# Mutating a nanobody against CbpM

The target was chaperone modulatory protein CbpM from Rhodospirillales: MITIDLLVAQLSGLRRQDLDRWISNAWVRPDGNAGTYVFREIDVARVRLIQELRDEMRINEEALPVVLSLLDQLYDQRRRMRELSAALQRVAPDELRLNLARHLARQD

The starting binder was a nanobody, numbered sequentially along its chain: QVQLVESGGGLVQAGGSLRLSCAASGFTLLILRMGWYRQAPGKQRELVAAIFLNGNIKYADFVEGRFTISRGNAKNTVYLQMNSLSVEDTAVYYCATSALDPDLYYEEYWGQGTQVTVSS

Predicted complex (target, then binder):
């Protein structure tokens, strides 16, 4: 975990004003409150993602929440698929699992 | 466990050409950037060229039009065509990516590097 001041010092091109705005918009959600924010590894990764989208791929600030929302929805769908797959492994007969795997592989 | 496999390095005379290739394999959700970095002895690692998911391309100033980055038909492959090589281009060249893993965790991955040596 690192403080907001240390994070701004470590990540090239990150301005405190921008990071404060991203927290206010809930695009990144560190622990704590204003003046005491701490960033876990996942929070730092989120900040680096936002930097790459805005600074390198030139996605404007109005579009960033749309992109981040779509990525979050994609994560939720992938998580649900993993949960379904795990449930099938526990409860489905072997023949059904093999038939499903063959069917899905035909999608190319 | 993402793996980056570089190839194409070697010894070449000044004025010559080399083509580096890099293939990314393993489990990722989305590659955001693929690129080439280099490190000469006693120097810091520096960007050479990068290509981004949206098609943006970035070259370091020292490239001066001599190198071309391109994406292969397989979307997880990148090439660096290096022309008009000089002794100053001698370095270890690394393939690097930024990507989202299946949990949308932003990660950076680095290859082992391939040596490029330019003799005068």
């Amino acid at each position: 975990m690192i403080t907001i001041d240390l994070l701004v010092a470590q990540l090239s091109g990150l301005r405190r004003q921008d990071l404060d705005r991203w927290i206010s918009n809930a695009w990144v959600r560190p622990d704590g409150n204003a003046g005491t924010y701490v960033f876990r590894e996942i929070d730092v990764a989120r900040v680096r993602l936002i930097q790459e989208l805005r600074d390198e791929m030139r996605i404007n600030e109005e579009a960033l929440p749309v992109v981040l929302s779509l990525l979050d929805q994609l994560y939720d769908q992938r998580r649900r698929m993993r949960e379904l797959s795990a449930a099938l492994q526990r409860v489905a007969p072997d023949e059904l699992r093999l038939n499903l795997a063959r069917h899905l592989a035909r999608q190319d | 466990q993402v793996q980056l496999v570089e190839s194409g390095g070697g010894l070449v005379q000044a004025g010559g050409s080399l083509r580096l290739s890099c293939a990314a394999s393993g489990f990722t959700l989305l590659i955001l950037r693929m690129g080439w970095y280099r490190q000469a002895p006693g120097k810091q690692r520096e960007l050479v060229a990068a290509i981004f998911l949206n098609g943006n391309i970035k070259y370091a100033d020292f490239v001066e039009g001599r190198f071309t980055i391109s994406r292969g038909n397989a979307k997880n492959t990148v090439y660096l065509q290096m022309n008009s090589l000089s002794v100053e281009d001698t370095a270890v060249y690394y393939c690097a990516t930024s990507a989202l893993d299946p949990d949308l965790y932003y990660e950076e991955y680095w290859g082992q590097g391939t040596q490029v040596t330019v003799s005068s």

All structures and changes in binding came from computation, not from measurement.

## Round 1: histidine in place of Lys58

The binder's Lys58, in CDR2, formed a salt bridge with target Glu56. With histidine there, the design was predicted to match the reference, meaning the best design so far.

His58 made no steady contact, and binder Tyr105 lost some packing. New contacts from binder Pro102 and Glu108 to target Arg78 and Arg48, respectively, may have compensated. Lysine stayed.

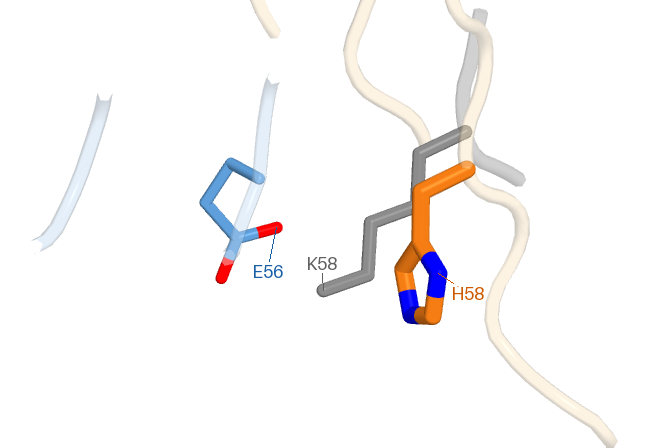
Histidine (orange) in place of binder Lys58 (gray), with target Glu56 (blue). In every panel, a dashed line is a polar contact in that particular model; the description keeps to bonds found in a majority of the models.

## Round 2: tyrosine in place of Arg33

Binder Arg33, in CDR1, formed a salt bridge with target Glu52. Tyrosine here was worth a look because it impaired predicted binding.

Tyr33 only grazed the glutamate. A neutral ring probably could not substitute for a long, positively charged side chain, and arginine was retained.

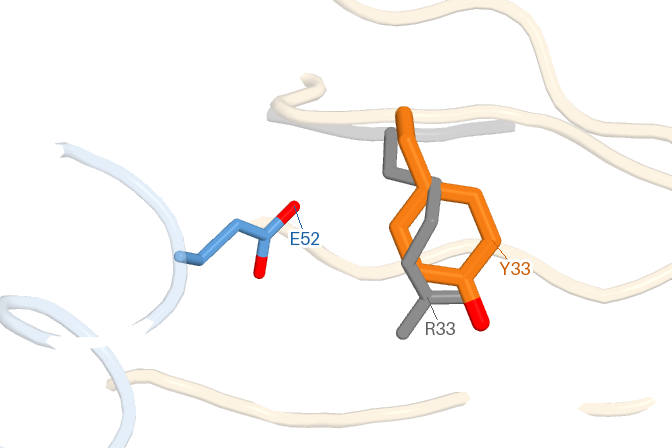
Tyrosine in place of binder Arg33, with target Glu52.

## Round 3: histidine in place of Tyr106

Binder Tyr106, in CDR3, lay against the target's helical residues Ala45, Arg48, Leu49 and Glu52, and hydrogen-bonded to Glu52. Compared with the reference, histidine was predicted to reduce affinity.

His106 kept the hydrogen bond but no longer packed against Glu52, and binder residues 103 to 105 each lost some packing. The smaller ring likely filled the site less well. Tyrosine stayed.

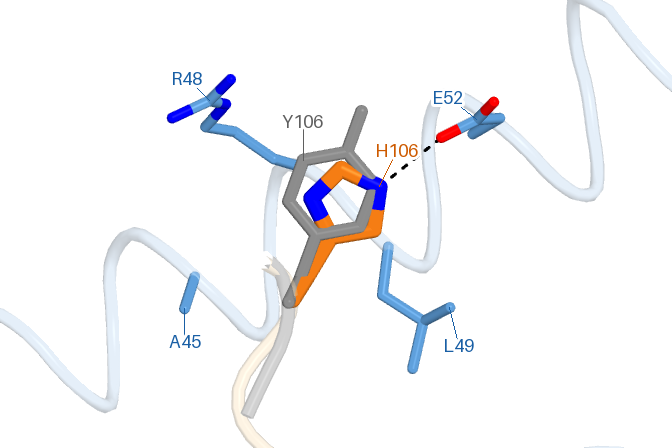
Histidine in place of binder Tyr106, with target Ala45, Arg48, Leu49 and Glu52.

## Round 4: isoleucine in place of Asn56

Binder Asn56, in CDR2, hydrogen-bonded to the backbone of target Glu56. Taken on its own, isoleucine appeared to favor binding in the model.

Ile56 rested against target Met57 and the loop residue Arg58. Elsewhere, binder Pro102 gained a backbone hydrogen bond to target Arg78 and binder Glu108 reached target Arg48, while binder Leu32 left Met57. Nonpolar packing was probably worth more here than the old hydrogen bond. This design became the reference.

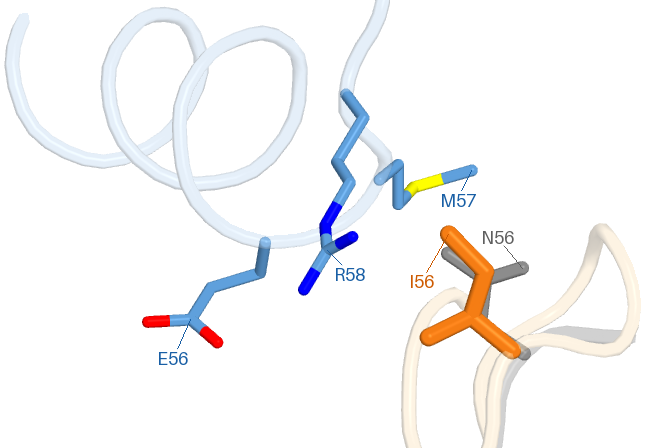
Isoleucine in place of binder Asn56, with target Glu56, Met57 and Arg58.

## Round 5: glycine in place of Glu107

Binder Glu107, in CDR3, had no lasting contact with the target. The model suggested that glycine left affinity about where it was.

Gly107 made none either, so this side chain probably contributed little to the interface. The mutation was not kept.

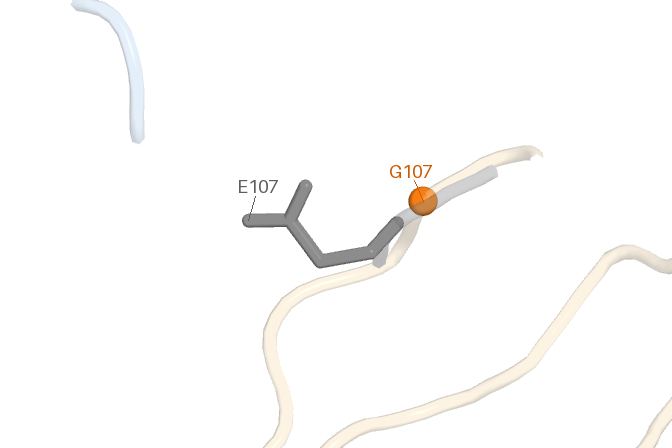
Glycine in place of binder Glu107, with no target residue near enough to draw.

## Round 6: asparagine in place of Arg33

Binder Arg33 still paired with target Glu52. With asparagine in its place, computed binding came out weaker than for the reference.

Asn33 hydrogen-bonded to Glu52 and binder Leu32 packed against it, but binder Ser98 lost its hydrogen bond to that glutamate, and binder Leu29 left target Arg78. As with tyrosine, the missing charge was the likely cause. Arginine stayed.

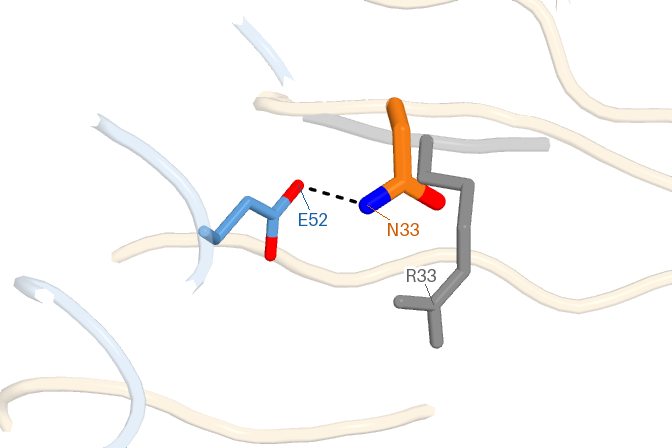
Asparagine in place of binder Arg33, with target Glu52.

## Round 7: tyrosine in place of Phe52

Binder Phe52, in CDR2, sat against target Glu52, Glu56 and Met57. If tyrosine took its place, the reference was expected to be roughly matched as a binder.

Tyr52 kept that packing and added a hydrogen bond to Glu56, which perhaps only repaid the cost of taking the hydroxyl out of water. Phenylalanine remained.

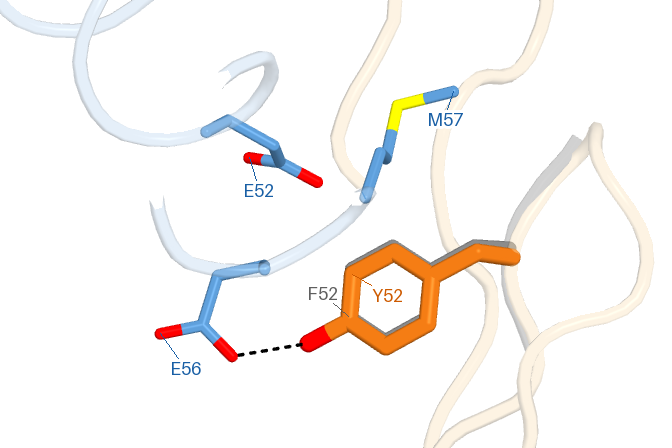
Tyrosine in place of binder Phe52, with target Glu52, Glu56 and Met57.

## Round 8: isoleucine in place of Leu53

Binder Leu53, in CDR2, only brushed target Met57. Isoleucine merited a look because it hardly moved predicted binding.

Ile53 made similarly faint contact, suggesting that the branching of this peripheral side chain mattered little. The reference was unchanged.

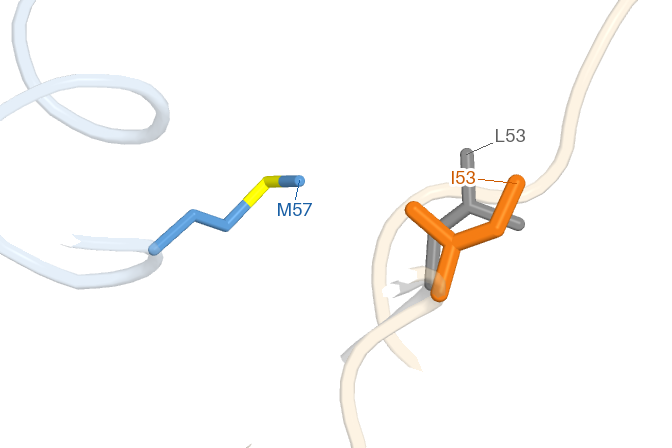
Isoleucine in place of binder Leu53, with target Met57.

## Round 9: serine in place of Ile56

Binder Ile56 packed against target Met57 and Arg58. Relative to the reference, serine was predicted to reduce affinity.

Ser56 lost both contacts and scarcely reached target Glu56, although binder Leu32 returned to Met57. This supported the inference that the position benefited from nonpolar bulk. Isoleucine stayed.

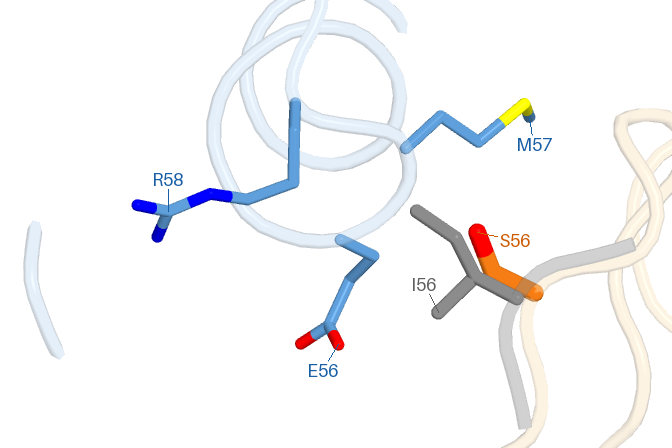
Serine in place of binder Ile56, with target Glu56, Met57 and Arg58.

## Round 10: asparagine in place of Tyr106

Binder Tyr106 covered target Ala45, Arg48, Leu49 and Glu52, with a hydrogen bond to the last. On its own, asparagine appeared to disfavor modelled binding strongly.

Asn106 kept only the hydrogen bond. The binder's backbone found new hydrogen bonds to target Tyr75 and Arg78, while other contacts with Arg78 and Arg48 disappeared. Both histidine and asparagine had preserved a bond to Glu52, so tyrosine's advantage probably lay in its broad packing. It was retained.

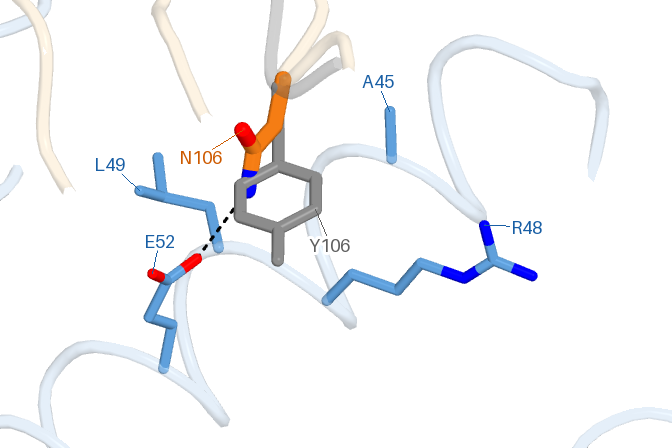
Asparagine in place of binder Tyr106, with target Ala45, Arg48, Leu49 and Glu52.

## Round 11: isoleucine in place of Arg33

Isoleucine replaced binder Arg33, the salt-bridge partner of target Glu52. The model suggested that this left affinity far lower than before.

No reliable bound structure emerged, so new contacts could not be read. Isoleucine offered the glutamate neither a charge nor a side-chain hydrogen bond, which may explain why it fared worse than tyrosine or asparagine. Arginine stayed.

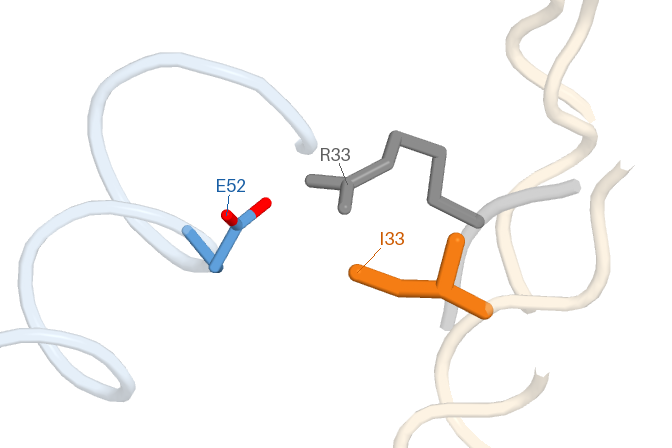
Isoleucine in place of binder Arg33, with target Glu52.

## Round 12: methionine in place of Leu100

Binder Leu100, in CDR3, nestled against target Leu49 and Leu71. With methionine, predicted binding came out about equal to the reference.

Met100 kept only Leu49, and binder Pro102 lost its backbone bond to target Arg78. The contacts did not explain why these losses were tolerated, though methionine did preserve the nonpolar character. Leucine remained.

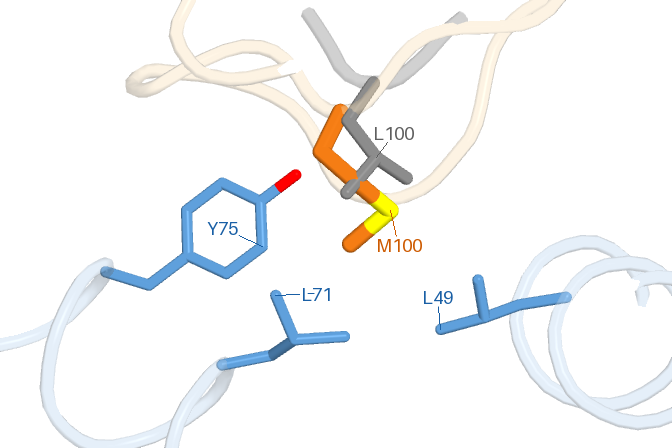
Methionine in place of binder Leu100, with target Leu49, Leu71 and Tyr75.

## Round 13: valine in place of Tyr105

Binder Tyr105, in CDR3, leaned on target Ile42. If valine went in, the reference was predicted to be outperformed as a binder.

Val105 made only glancing contact with target Ile42 and Ala45, so the contacts did not account for the gain. A compact side chain may simply have been easier to accommodate. This design, carrying Ile56 and Val105, became the reference.

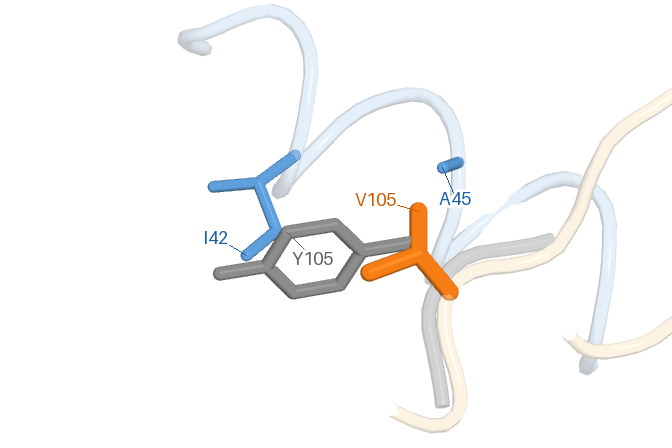
Valine in place of binder Tyr105, with target Ile42 and Ala45.

## Round 14: serine in place of Ala99

Binder Ala99, in CDR3, had no stable target contact. Serine was of interest because it left predicted binding essentially unmoved.

Ser99 found no target partner either, the likely reason for the tie. Binder Glu108 came close to the like-charged target Glu52 without evident net cost. Alanine stayed.

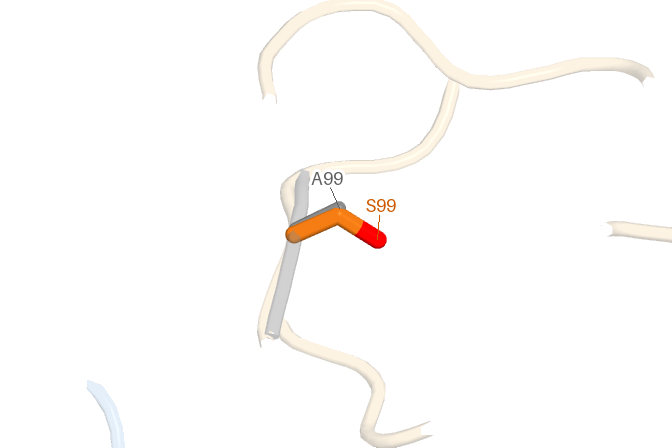
Serine in place of binder Ala99, with no target residue near enough to draw.

## Round 15: glutamate in place of Ile56

Binder Ile56 still lay against target Met57 and Arg58. Compared with the reference, glutamate was predicted to reduce affinity.

The new side chain touched Met57 but neither packed nor formed a salt bridge with Arg58, and binder Leu29 lost target Arg78. A nearby opposite charge thus did not guarantee an ion pair, and nonpolar packing again seemed preferable. Isoleucine was retained.

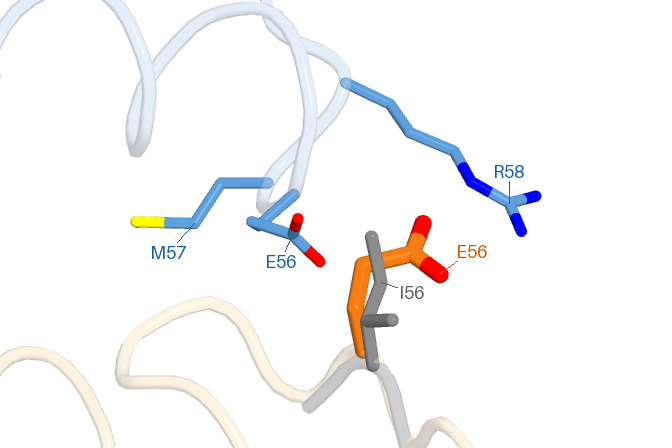
Glutamate in place of binder Ile56, with target Glu56, Met57 and Arg58.

## Round 16: lysine in place of Glu108

Binder Glu108, in CDR3, by now formed a salt bridge with target Arg48. Taken alone, lysine appeared to disfavor computed binding heavily.

Lys108 held no steady contact, and binder Ser98 lost its hydrogen bond to target Glu52. Reversing the charge probably turned attraction to Arg48 into repulsion. Glutamate stayed.

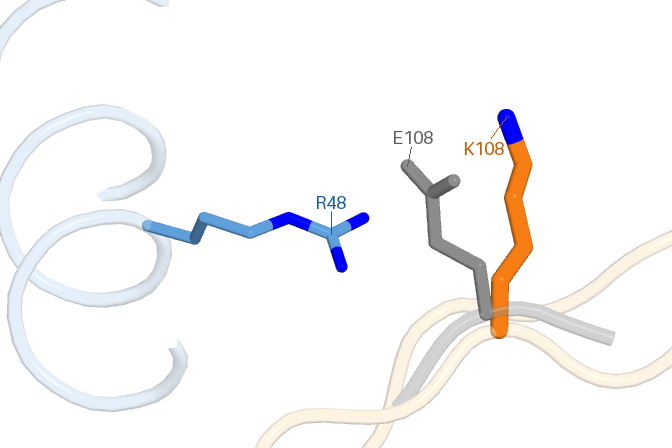
Lysine in place of binder Glu108, with target Arg48.

## Round 17: proline in place of Val105

Binder Val105 lightly touched target Ile42 and Ala45. The model suggested that proline left affinity lower than before.

Pro105 packed against both and against target Tyr75, and binder Phe27 and Leu29 gained contacts too. However, binder Leu104 lost target Leu74 and Tyr75, and binder Pro102 lost its bond to target Arg78. Although compact like valine, proline restricts the backbone and may have distorted CDR3. Valine remained.

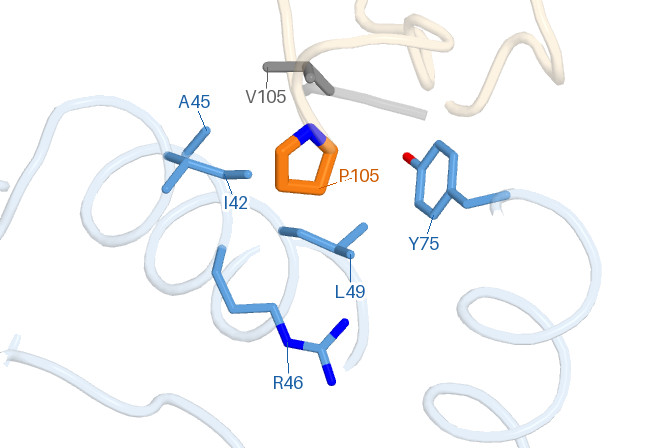
Proline in place of binder Val105, with target Ile42, Ala45, Arg46, Leu49 and Tyr75.

## Round 18: phenylalanine in place of Leu29

Binder Leu29, in CDR1, rested on target Arg78. With phenylalanine, modelled binding came out about level with the reference.

Phe29 kept that contact and also reached target Leu74, but the extra packing was perhaps too peripheral to matter. The mutation was not carried forward.

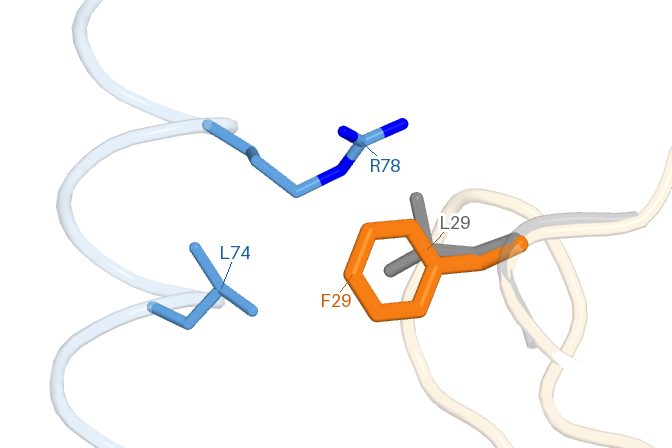
Phenylalanine in place of binder Leu29, with target Leu74 and Arg78.

## Round 19: glycine in place of Leu104

Binder Leu104, in CDR3, lay against target Leu74 and Tyr75. If glycine replaced it, the design was expected to outperform the reference as a binder.

Gly104 only skimmed Tyr75, but binder Leu100 now packed against that ring. The backbone hydrogen bond of binder Pro102 shifted from target Arg78 to Arg82, and binder Leu29 also left Arg78. Glycine's small size and flexibility may have let the loop settle more favorably. The mutation was kept.

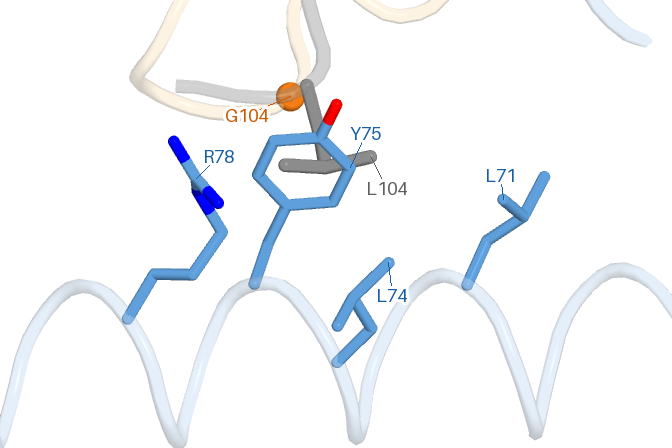
Glycine in place of binder Leu104, with target Leu71, Leu74, Tyr75 and Arg78.

## The resulting design

The best design overall carried isoleucine in place of Asn56, glycine in place of Leu104 and valine in place of Tyr105. It was predicted to bind far better than the starting nanobody, and its interface was modelled with confidence.

Its sequence was: QVQLVESGGGLVQAGGSLRLSCAASGFTLLILRMGWYRQAPGKQRELVAAIFLNGIIKYADFVEGRFTISRGNAKNTVYLQMNSLSVEDTAVYYCATSALDPDGVYEEYWGQGTQVTVSS

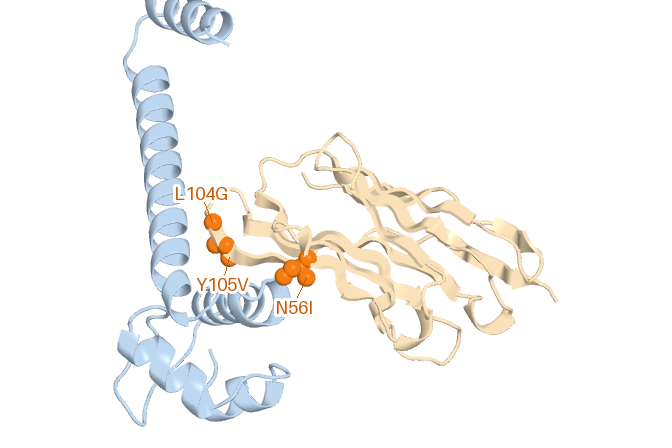
The whole final complex, with the target pale blue, the binder pale orange and the side chains that differ from the start as orange spheres.

## What CbpM wants from a binder

The predictions favored complementary charges around a well-packed aromatic ring. Binder Arg33 paired with target Glu52, binder Glu108 paired with target Arg48, and binder Tyr106 covered the helical surface from Ala45 to Glu52. Binder Ser98 and Tyr106 also hydrogen-bonded to that glutamate.

They also favored nonpolar packing, with binder Ile56 against target Met57 and Arg58. Binder position 52 accepted either phenylalanine or tyrosine beside Met57, and position 100 either leucine or methionine against target Leu49. In CDR3, smaller residues did better at two sites: glycine at 104 and valine at 105.

Binder Asn54 bonded to the backbone of target Met57, and binder Pro102 and Asp103 engaged target Arg82, but none of these was varied. The salt bridge from binder Lys58 to target Glu56 appeared dispensable in the starting design.

The predictions argued against removing the binder's positive charge at 33, reversing the charge at 108, shrinking the side chain at 106, placing polar or acidic residues at 56, or putting proline at 105. Added contacts alone were a poor guide, since several mutations gained them with no rise in predicted affinity.